How does an antibody hold a surface where charged side chains lie right beside greasy ones? Glutamates, an aspartate and a lysine share this site with leucines and phenylalanines, and covering the hydrocarbon risks stripping water from the charges. The target is H/ACA ribonucleoprotein complex subunit 2, and the binder is an antibody Fv.

Target: MRYSNDTDCNSKIFPLAEKELQNKLIEFVQQAQQNGFVKKGANEATKALNRGKADIVIIAADTKPIEIVLHLPILCEDKNVPYVFVGSKAALGRACGVSRDVIAVAIINDKGKSAPSVETMKDEIEKLLF

Starting binder: VH: QVQLQQSGADLVRPGASVKLSCTASGFTLTRNYIHWVKQRPEQGLEWIGRINAGNGKTKYAPKFQDKATLTADTSSNTAYLQLSSLTSEDTAVYYCGRGRQVPSWGQGTTLTVSS VL: DIVMTQSQKLMSTSVGDRVSITCKASQIVGSYLAWYQQKPGQSPKPLIYLASNRHTGVPDRFTGSGSGTDFTLTINNVQSDDLADYFCLQADSNPYTFGAGTKLELK

Co-folded model of the target and the binder:
Amino acid sequence: MRYSNDTDCNSKIFPLAEKELQNKLIEFVQQAQQNGFVKKGANEATKALNRGKADIVIIAADTKPIEIVLHLPILCEDKNVPYVFVGSKAALGRACGVSRDVIAVAIINDKGKSAPSVETMKDEIEKLLF
Amino acid sequence: QVQLQQSGADLVRPGASVKLSCTASGFTLTRNYIHWVKQRPEQGLEWIGRINAGNGKTKYAPKFQDKATLTADTSSNTAYLQLSSLTSEDTAVYYCGRGRQVPSWGQGTTLTVSS
Amino acid sequence: DIVMTQSQKLMSTSVGDRVSITCKASQIVGSYLAWYQQKPGQSPKPLIYLASNRHTGVPDRFTGSGSGTDFTLTINNVQSDDLADYFCLQADSNPYTFGAGTKLELK
Repeated sequence: MRYSNDTDCNSKIFPLAEKELQNKLIEFVQQAQQNGFVKKGANEATKALNRGKADIVIIAADTKPIEIVLHLPILCEDKNVPYVFVGSKAALGRACGVSRDVIAVAIINDKGKSAPSVETMKDEIEKLLF
Repeated sequence: QVQLQQSGADLVRPGASVKLSCTASGFTLTRNYIHWVKQRPEQGLEWIGRINAGNGKTKYAPKFQDKATLTADTSSNTAYLQLSSLTSEDTAVYYCGRGRQVPSWGQGTTLTVSS
Repeated sequence: DIVMTQSQKLMSTSVGDRVSITCKASQIVGSYLAWYQQKPGQSPKPLIYLASNRHTGVPDRFTGSGSGTDFTLTINNVQSDDLADYFCLQADSNPYTFGAGTKLELK
């Protein structure tokens, strides 16, 4: 249906995590947040990407209007950074430990250190792209 | 207008090497993974491997680890599959495929290995 | 290697029918399963990713379902344009492996 979550922006929302992968991503964000490797928000993700600090970007597919995050896939591809959409900005906010919605996060590297399990998660995301 | 244009059909002798090309138009190769797939004349599809064209990192199916070498040349926007020590088992159609945004496959290259 | 079994090699159908093409993995692959369409003389065309998500431009009559080991591609209201070979692919573990294909043809 063109007006469901999967039709109005279907070509723009790719790849979209299904429920099992989404749960893994949310748990991964929680762990990365606890270890200090998360930047929250579309602007912070953009900055992390431009500075070469982003390892993974996760974007909420229910962002309204979706156009405010659509530069992120393009920038991720430009910087060769894996990215994926999840269904819920509310879930992403909770994973980050905040009471507000979060429409995008960047998982960063810092001083040569990476988030726990980041390479495993990159592999999981890359499985979606074929 | 996104396309992957593959090199033309090739006839080679056993024991030789061949380098098949896959040129991107309408997008920048460095933003993409390029996958390679072998299809035998009897309709079997086998995944060979992939390359991250932006950083040169590769992953190979174990069967092709010693047979195939994947490279990319960003200046020509072209990915390459090199096959070594050719035998009749290497006779196949070879496809390249874009692995990021909207997936897209090249038209295929027919390779024939014959004495 | 994970073996992907498409038990039906050839299926005969009529325009307007509903057909179901099955794919069974020898080990659990979760939802890391894709479906491809290939017409004679053409390269494979991606249809479904992550078992159930349609790629852009794929008609709604194509539906992917299943998880774990048992997967189904369902084509409702078959059109003449749908007559092709259909392959599943698992991308859970290296090497990625394809099913042998199911050919859909007219009765």

Nothing here is measured in a laboratory: structures and outcomes alike are computed. Numbering runs sequentially along each chain. Binder residues are marked heavy or light, and unmarked residues are the target's. Each mutant is built on and compared with the template, the best design so far.

Heavy Arg100, in CDR-H3, lies against Glu77 and Leu129. Is binding preserved with heavy Arg100Leu?

Prediction: No, it is greatly reduced. No reliable complex emerges, so new contacts cannot be read. Leucine plausibly offers the acidic Glu77 too little. The template stays.

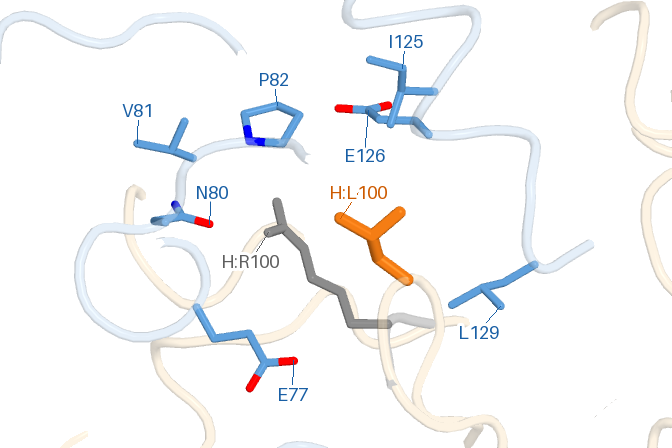
Heavy Arg100Leu near Glu77 and Leu129, with the old side chain gray, the new one orange and target residues blue. Throughout, dashed lines are the polar contacts of just the one model drawn; the text follows the consensus of the predictions, so the two can differ.

Light Tyr32 hydrogen-bonds to Glu124 and covers Lys127 and Leu128, while light Tyr96 grazes Lys127 and Phe130. Does light Tyr32Asp + Tyr96Arg improve binding, or is it a liability?

Prediction: A severe liability, again without a dependable structure. Aspartate near Glu124 and arginine near Lys127 could each meet a like charge, but their effects cannot be separated. Both tyrosines remain.

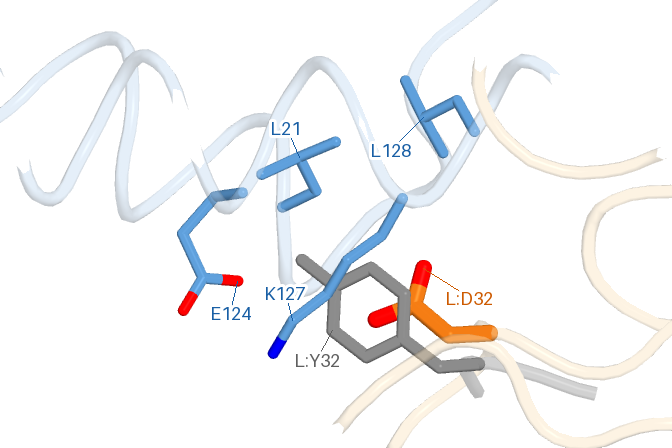
Light Tyr32Asp laid onto the earlier pose, with Glu124, Lys127 and Leu128.

Heavy Gly99 only brushes Leu129 and Phe130, heavy Arg100 meets Glu77 and Leu129, and light Leu50 rests on Ala17, Glu18 and Leu128. What does heavy Gly99Asn + heavy Arg100Trp + light Leu50Gln do to affinity?

Prediction: It raises it, giving a new template. Heavy Asn99 hydrogen-bonds to the Leu129 backbone, and light Gln50 to that of Glu18. Heavy Trp100 hydrogen-bonds to Glu77 and packs against Tyr83 and Leu129. The added polar pairings may help, though no single substitution can claim the gain.

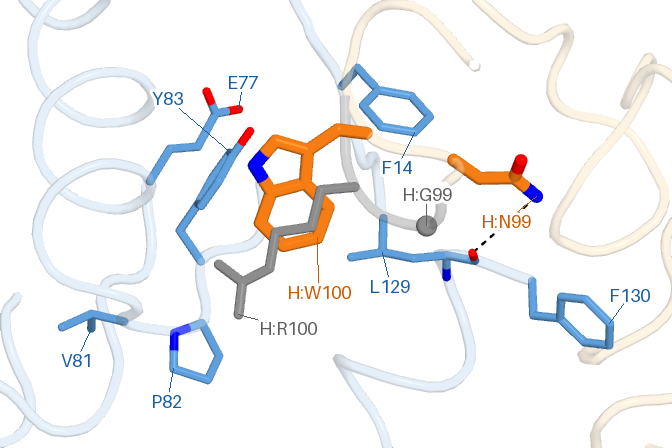
Heavy Arg100Trp and Gly99Asn with Glu77, Tyr83, Leu129 and Phe130.

Heavy Arg31, in CDR-H1, leans on Glu77 and forms a salt bridge with Asp78. Weaker or stronger with heavy Arg31Asn?

Prediction: Weaker. The asparagine touches only Asn80. Shorter and uncharged, it gives up the acidic pair, which probably explains the loss. The arginine is kept.

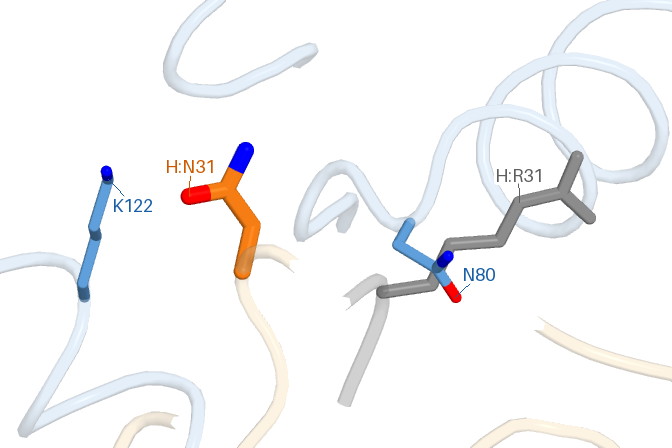
Heavy Arg31Asn near Asn80 and Lys122, with the old binder laid onto the new pose.

Light Ser31 hydrogen-bonds to Glu18, and light Leu89 presses against Phe130. Would light Ser31Tyr + Leu89Ile be a step backward?

Prediction: Yes, binding worsens, and the template stands. Both residues keep their neighbors, but the hydrogen bond disappears. Heavy Gln101 gains contact with Phe14, while light Tyr36 loses Phe130. The missing bond or altered packing around Phe130 could be responsible.

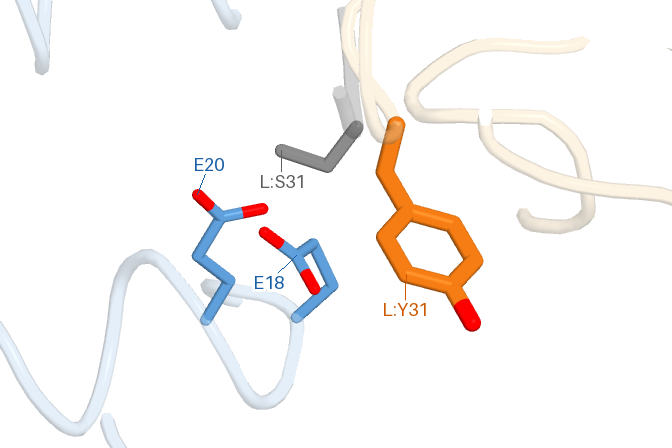
Light Ser31Tyr beside Glu18 and Glu20.

Light Ser31 retains its bond to Glu18, and light Asn53 bonds to the Leu16 backbone. Is binding lost with light Ser31Ala + Asn53Pro?

Prediction: Binding declines, so neither is kept. Alanine merely touches Glu18, and proline makes no lasting contact. The binder shifts, and light Tyr49 also loses its bond to the Leu16 backbone. Removing hydrogen-bond donors probably loosens the hold on this target loop.

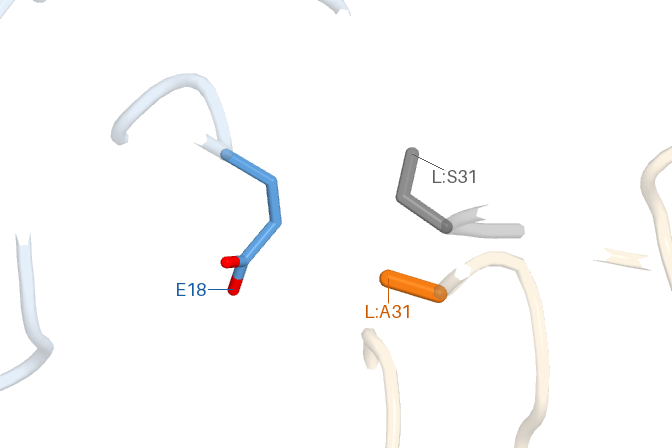
Light Ser31Ala beside Glu18.

Heavy His35 is one of the residues surrounding Phe130. Is binding preserved with heavy His35Ile?

Prediction: Preserved and improved, and this becomes the template. Isoleucine still meets Phe130, heavy Arg50 now joins it there, and heavy Gln101 reaches Phe14. A hydrocarbon wall likely suits the phenyl ring better than a polar imidazole does.

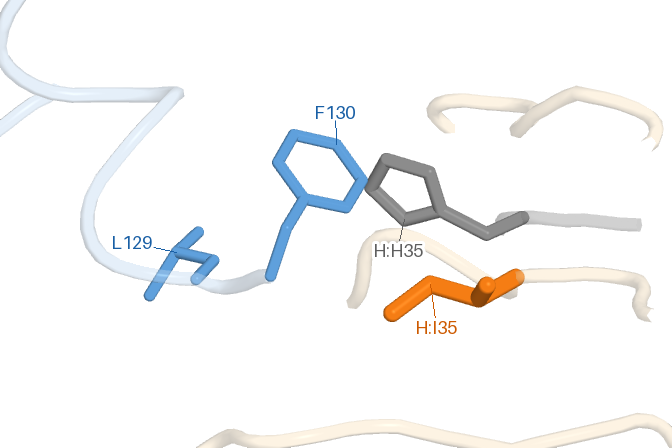
Heavy His35Ile with Leu129 and Phe130.

Light Tyr32 now hydrogen-bonds to both the side chain and backbone of Glu124 and lies against Lys127. Light Ala91 touches Phe130. Is light Tyr32Trp + Ala91Pro an improvement or a liability?

Prediction: An improvement, and both are carried forward. Tryptophan gives up the hydrogen bonds but spreads across Leu21, Glu124, Lys127 and Leu128. Proline stays against Phe130, and light Tyr49 gains Leu128. Broader nonpolar burial may outweigh the lost bonds, although the pair is tested only together.

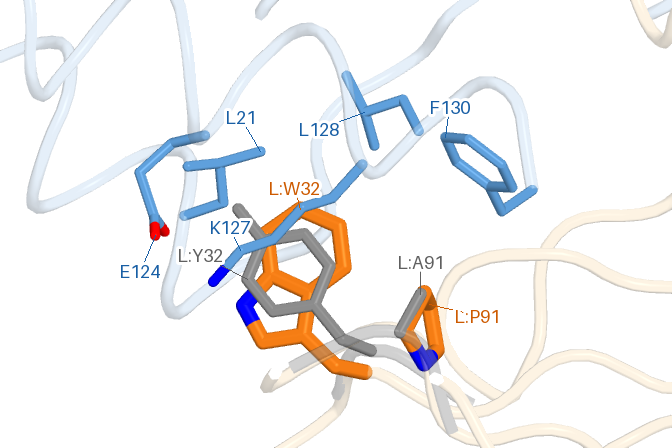
Light Tyr32Trp and Ala91Pro with Leu21, Glu124, Lys127, Leu128 and Phe130.

Light Tyr49, a framework residue, covers Phe14, Pro15, Leu16 and Leu128 and bonds to the Leu16 backbone. Light Tyr96 borders Phe130. What happens to affinity with light Tyr49Arg + Tyr96Trp?

Prediction: It falls sharply, with no trustworthy arrangement to inspect. Arginine may fit the nonpolar patch poorly, or tryptophan may crowd Phe130. The template is unchanged.

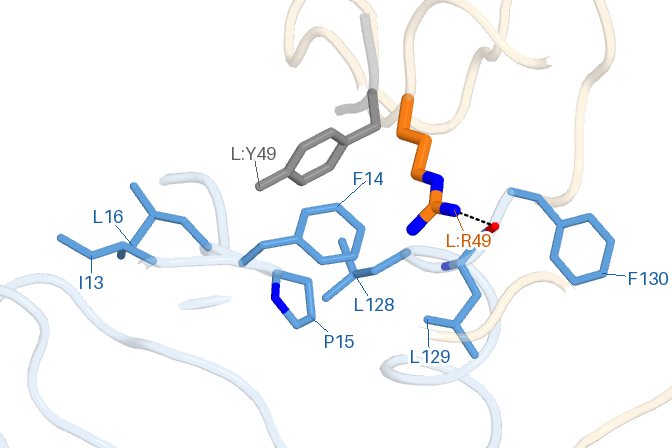
Light Tyr49Arg with Phe14, Pro15, Leu16 and Leu128.

Light Tyr49 holds that same patch. Light Gln50 bonds to the Glu18 backbone and touches Leu21 and Leu128, and light Asp92 pairs with Lys127. Weaker or stronger with light Tyr49Ser + Gln50Arg + Asp92Gln?

Prediction: Much weaker, so all three are dropped. Serine touches Phe14 and bonds to the Leu128 backbone but abandons Pro15 and Leu16. Arginine forms salt bridges with Glu18 and Glu20, while glutamine keeps a backbone bond to Lys127 without the charge pairing. Light Trp32 also loses Leu21. The new bridges apparently cannot repay these losses.

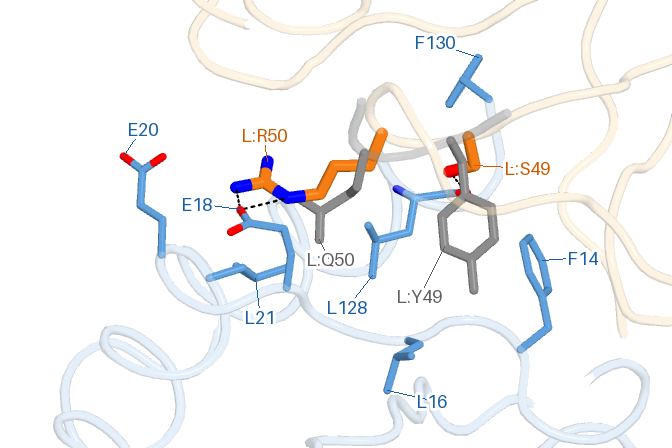
Light Gln50Arg and Tyr49Ser with Phe14, Leu16, Glu18, Glu20 and Leu128.

Heavy Trp100 rests on Glu77, Tyr83 and Leu129, and light Thr56 touches Ser11. Would heavy Trp100Arg + light Thr56Asn set the binder back?

Prediction: No, it is a step forward and the new template. The restored arginine trades Tyr83 and Leu129 for a salt bridge with Glu77, and asparagine stays against Ser11. The bridge is a plausible cause, but neither substitution is isolated. Evidently tryptophan is not needed to sustain the earlier gain.

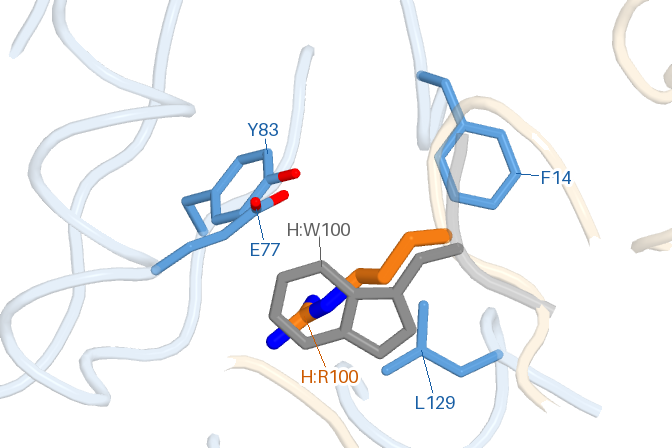
Heavy Trp100Arg with Glu77, Tyr83 and Leu129.

Heavy Asn52 hydrogen-bonds to Asn80, heavy Gln101 bonds to Tyr3 and touches Phe14, and light Ser31 bonds to Glu18. Is binding lost with heavy Asn52Ser + heavy Gln101His + light Ser31Arg?

Prediction: It declines, and the template holds. Serine preserves the Asn80 bond, histidine keeps Phe14 but loses Tyr3, and arginine bridges to Glu18. Losing Tyr3 may be the cost, although every mutant replacing light Ser31 has fared worse, always with other substitutions present.

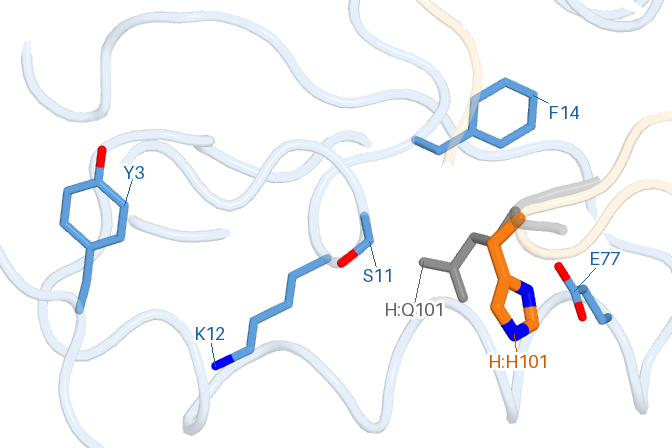
Heavy Gln101His with Tyr3 and Phe14.

Heavy Arg50 bridges to Glu126 and flanks Phe130, while light Gln50 still bonds to the Glu18 backbone. Is binding preserved with heavy Arg50Asn + light Gln50Arg?

Prediction: No, it is reduced, and neither is adopted. Asparagine keeps Phe130 but loses Glu126. The new arginine touches Leu21 and Leu128 and forms no salt bridge this time. Light Ser31 also leaves Glu18, and heavy Trp47 leaves Phe130. Losing partners for two glutamates probably hurts.

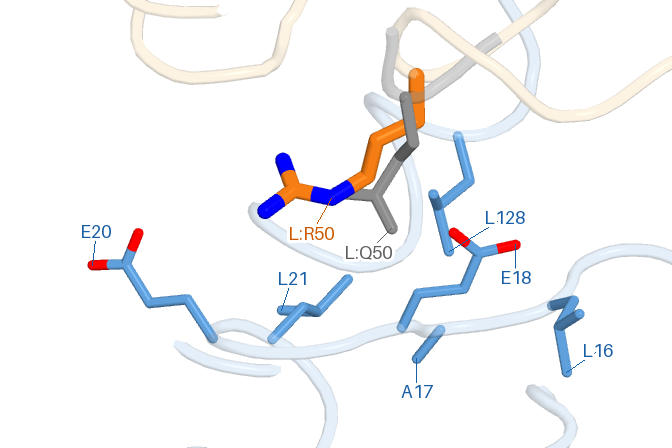
Light Gln50Arg with Glu18, Glu20, Leu21 and Leu128.

Heavy Arg100 now forms a salt bridge with Glu77. In this setting, does heavy Arg100Leu improve binding, or is it a liability?

Prediction: A liability, so arginine stays. Leucine touches Leu129 and leaves Glu77. Unlike arginine or tryptophan, it can offer that carboxylate neither a charge nor a hydrogen bond, which would explain both of its setbacks.

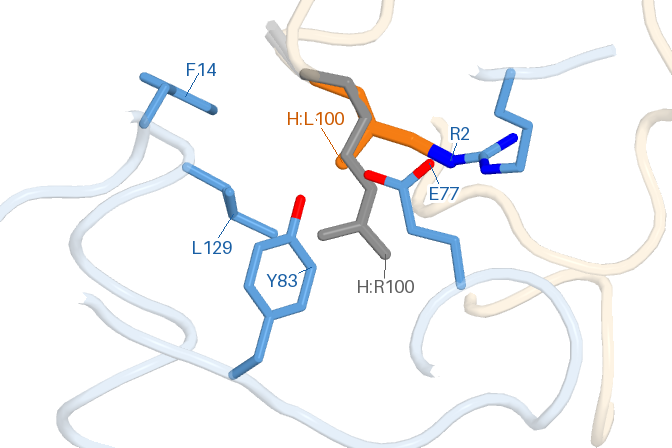
Heavy Arg100Leu with Glu77, Tyr83 and Leu129.

The best design overall is the template reached with heavy Trp100Arg + light Thr56Asn. It differs from the start by heavy His35Ile + Gly99Asn and light Tyr32Trp + Leu50Gln + Thr56Asn + Ala91Pro, and is predicted to bind far better, with a confidently modelled interface.

Final binder: VH: QVQLQQSGADLVRPGASVKLSCTASGFTLTRNYIIWVKQRPEQGLEWIGRINAGNGKTKYAPKFQDKATLTADTSSNTAYLQLSSLTSEDTAVYYCGRNRQVPSWGQGTTLTVSS VL: DIVMTQSQKLMSTSVGDRVSITCKASQIVGSWLAWYQQKPGQSPKPLIYQASNRHNGVPDRFTGSGSGTDFTLTINNVQSDDLADYFCLQPDSNPYTFGAGTKLELK

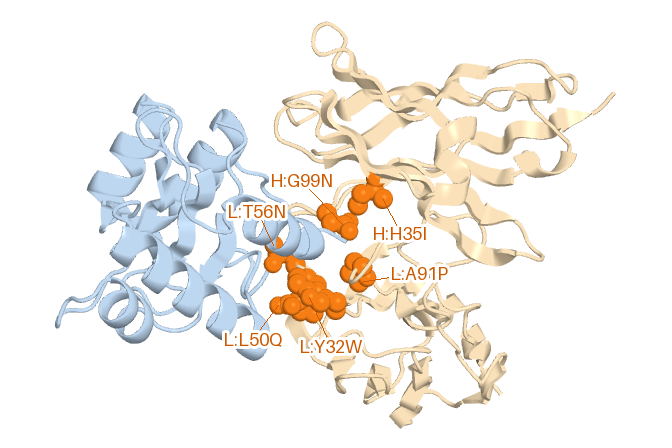
The whole final complex, with the target pale blue, the binder pale orange and side chains that differ from the start as orange spheres.

So what does this target want? The predictions favor a largely nonpolar pocket for Phe130, lined by heavy Ile35 and Trp47 and light Tyr36, Leu89, Pro91 and Tyr96. Beside it they favor aromatic rings, with light Trp32 over Leu21 and Leu128 and light Tyr49 over Phe14 and Pro15.

Around that core, they favor matched charges: heavy Arg31 for Asp78, heavy Arg100 for Glu77, heavy Arg50 and Lys59 for Glu126, and light Asp92 for Lys127. Neutral hydrogen-bond donors complete the rim, with heavy Asn99 and Gln101 and light Ser31, Gln50 and Asn53 serving Leu129, Tyr3, Glu18 and Leu16.

They disfavor removing the arginines that face Glu77 and Asp78, the clearest warning because single substitutions show it. Evidence from combined substitutions also argues against charged or small residues in place of the light-chain aromatics, and against adding arginine near Glu18 simply because a salt bridge is possible.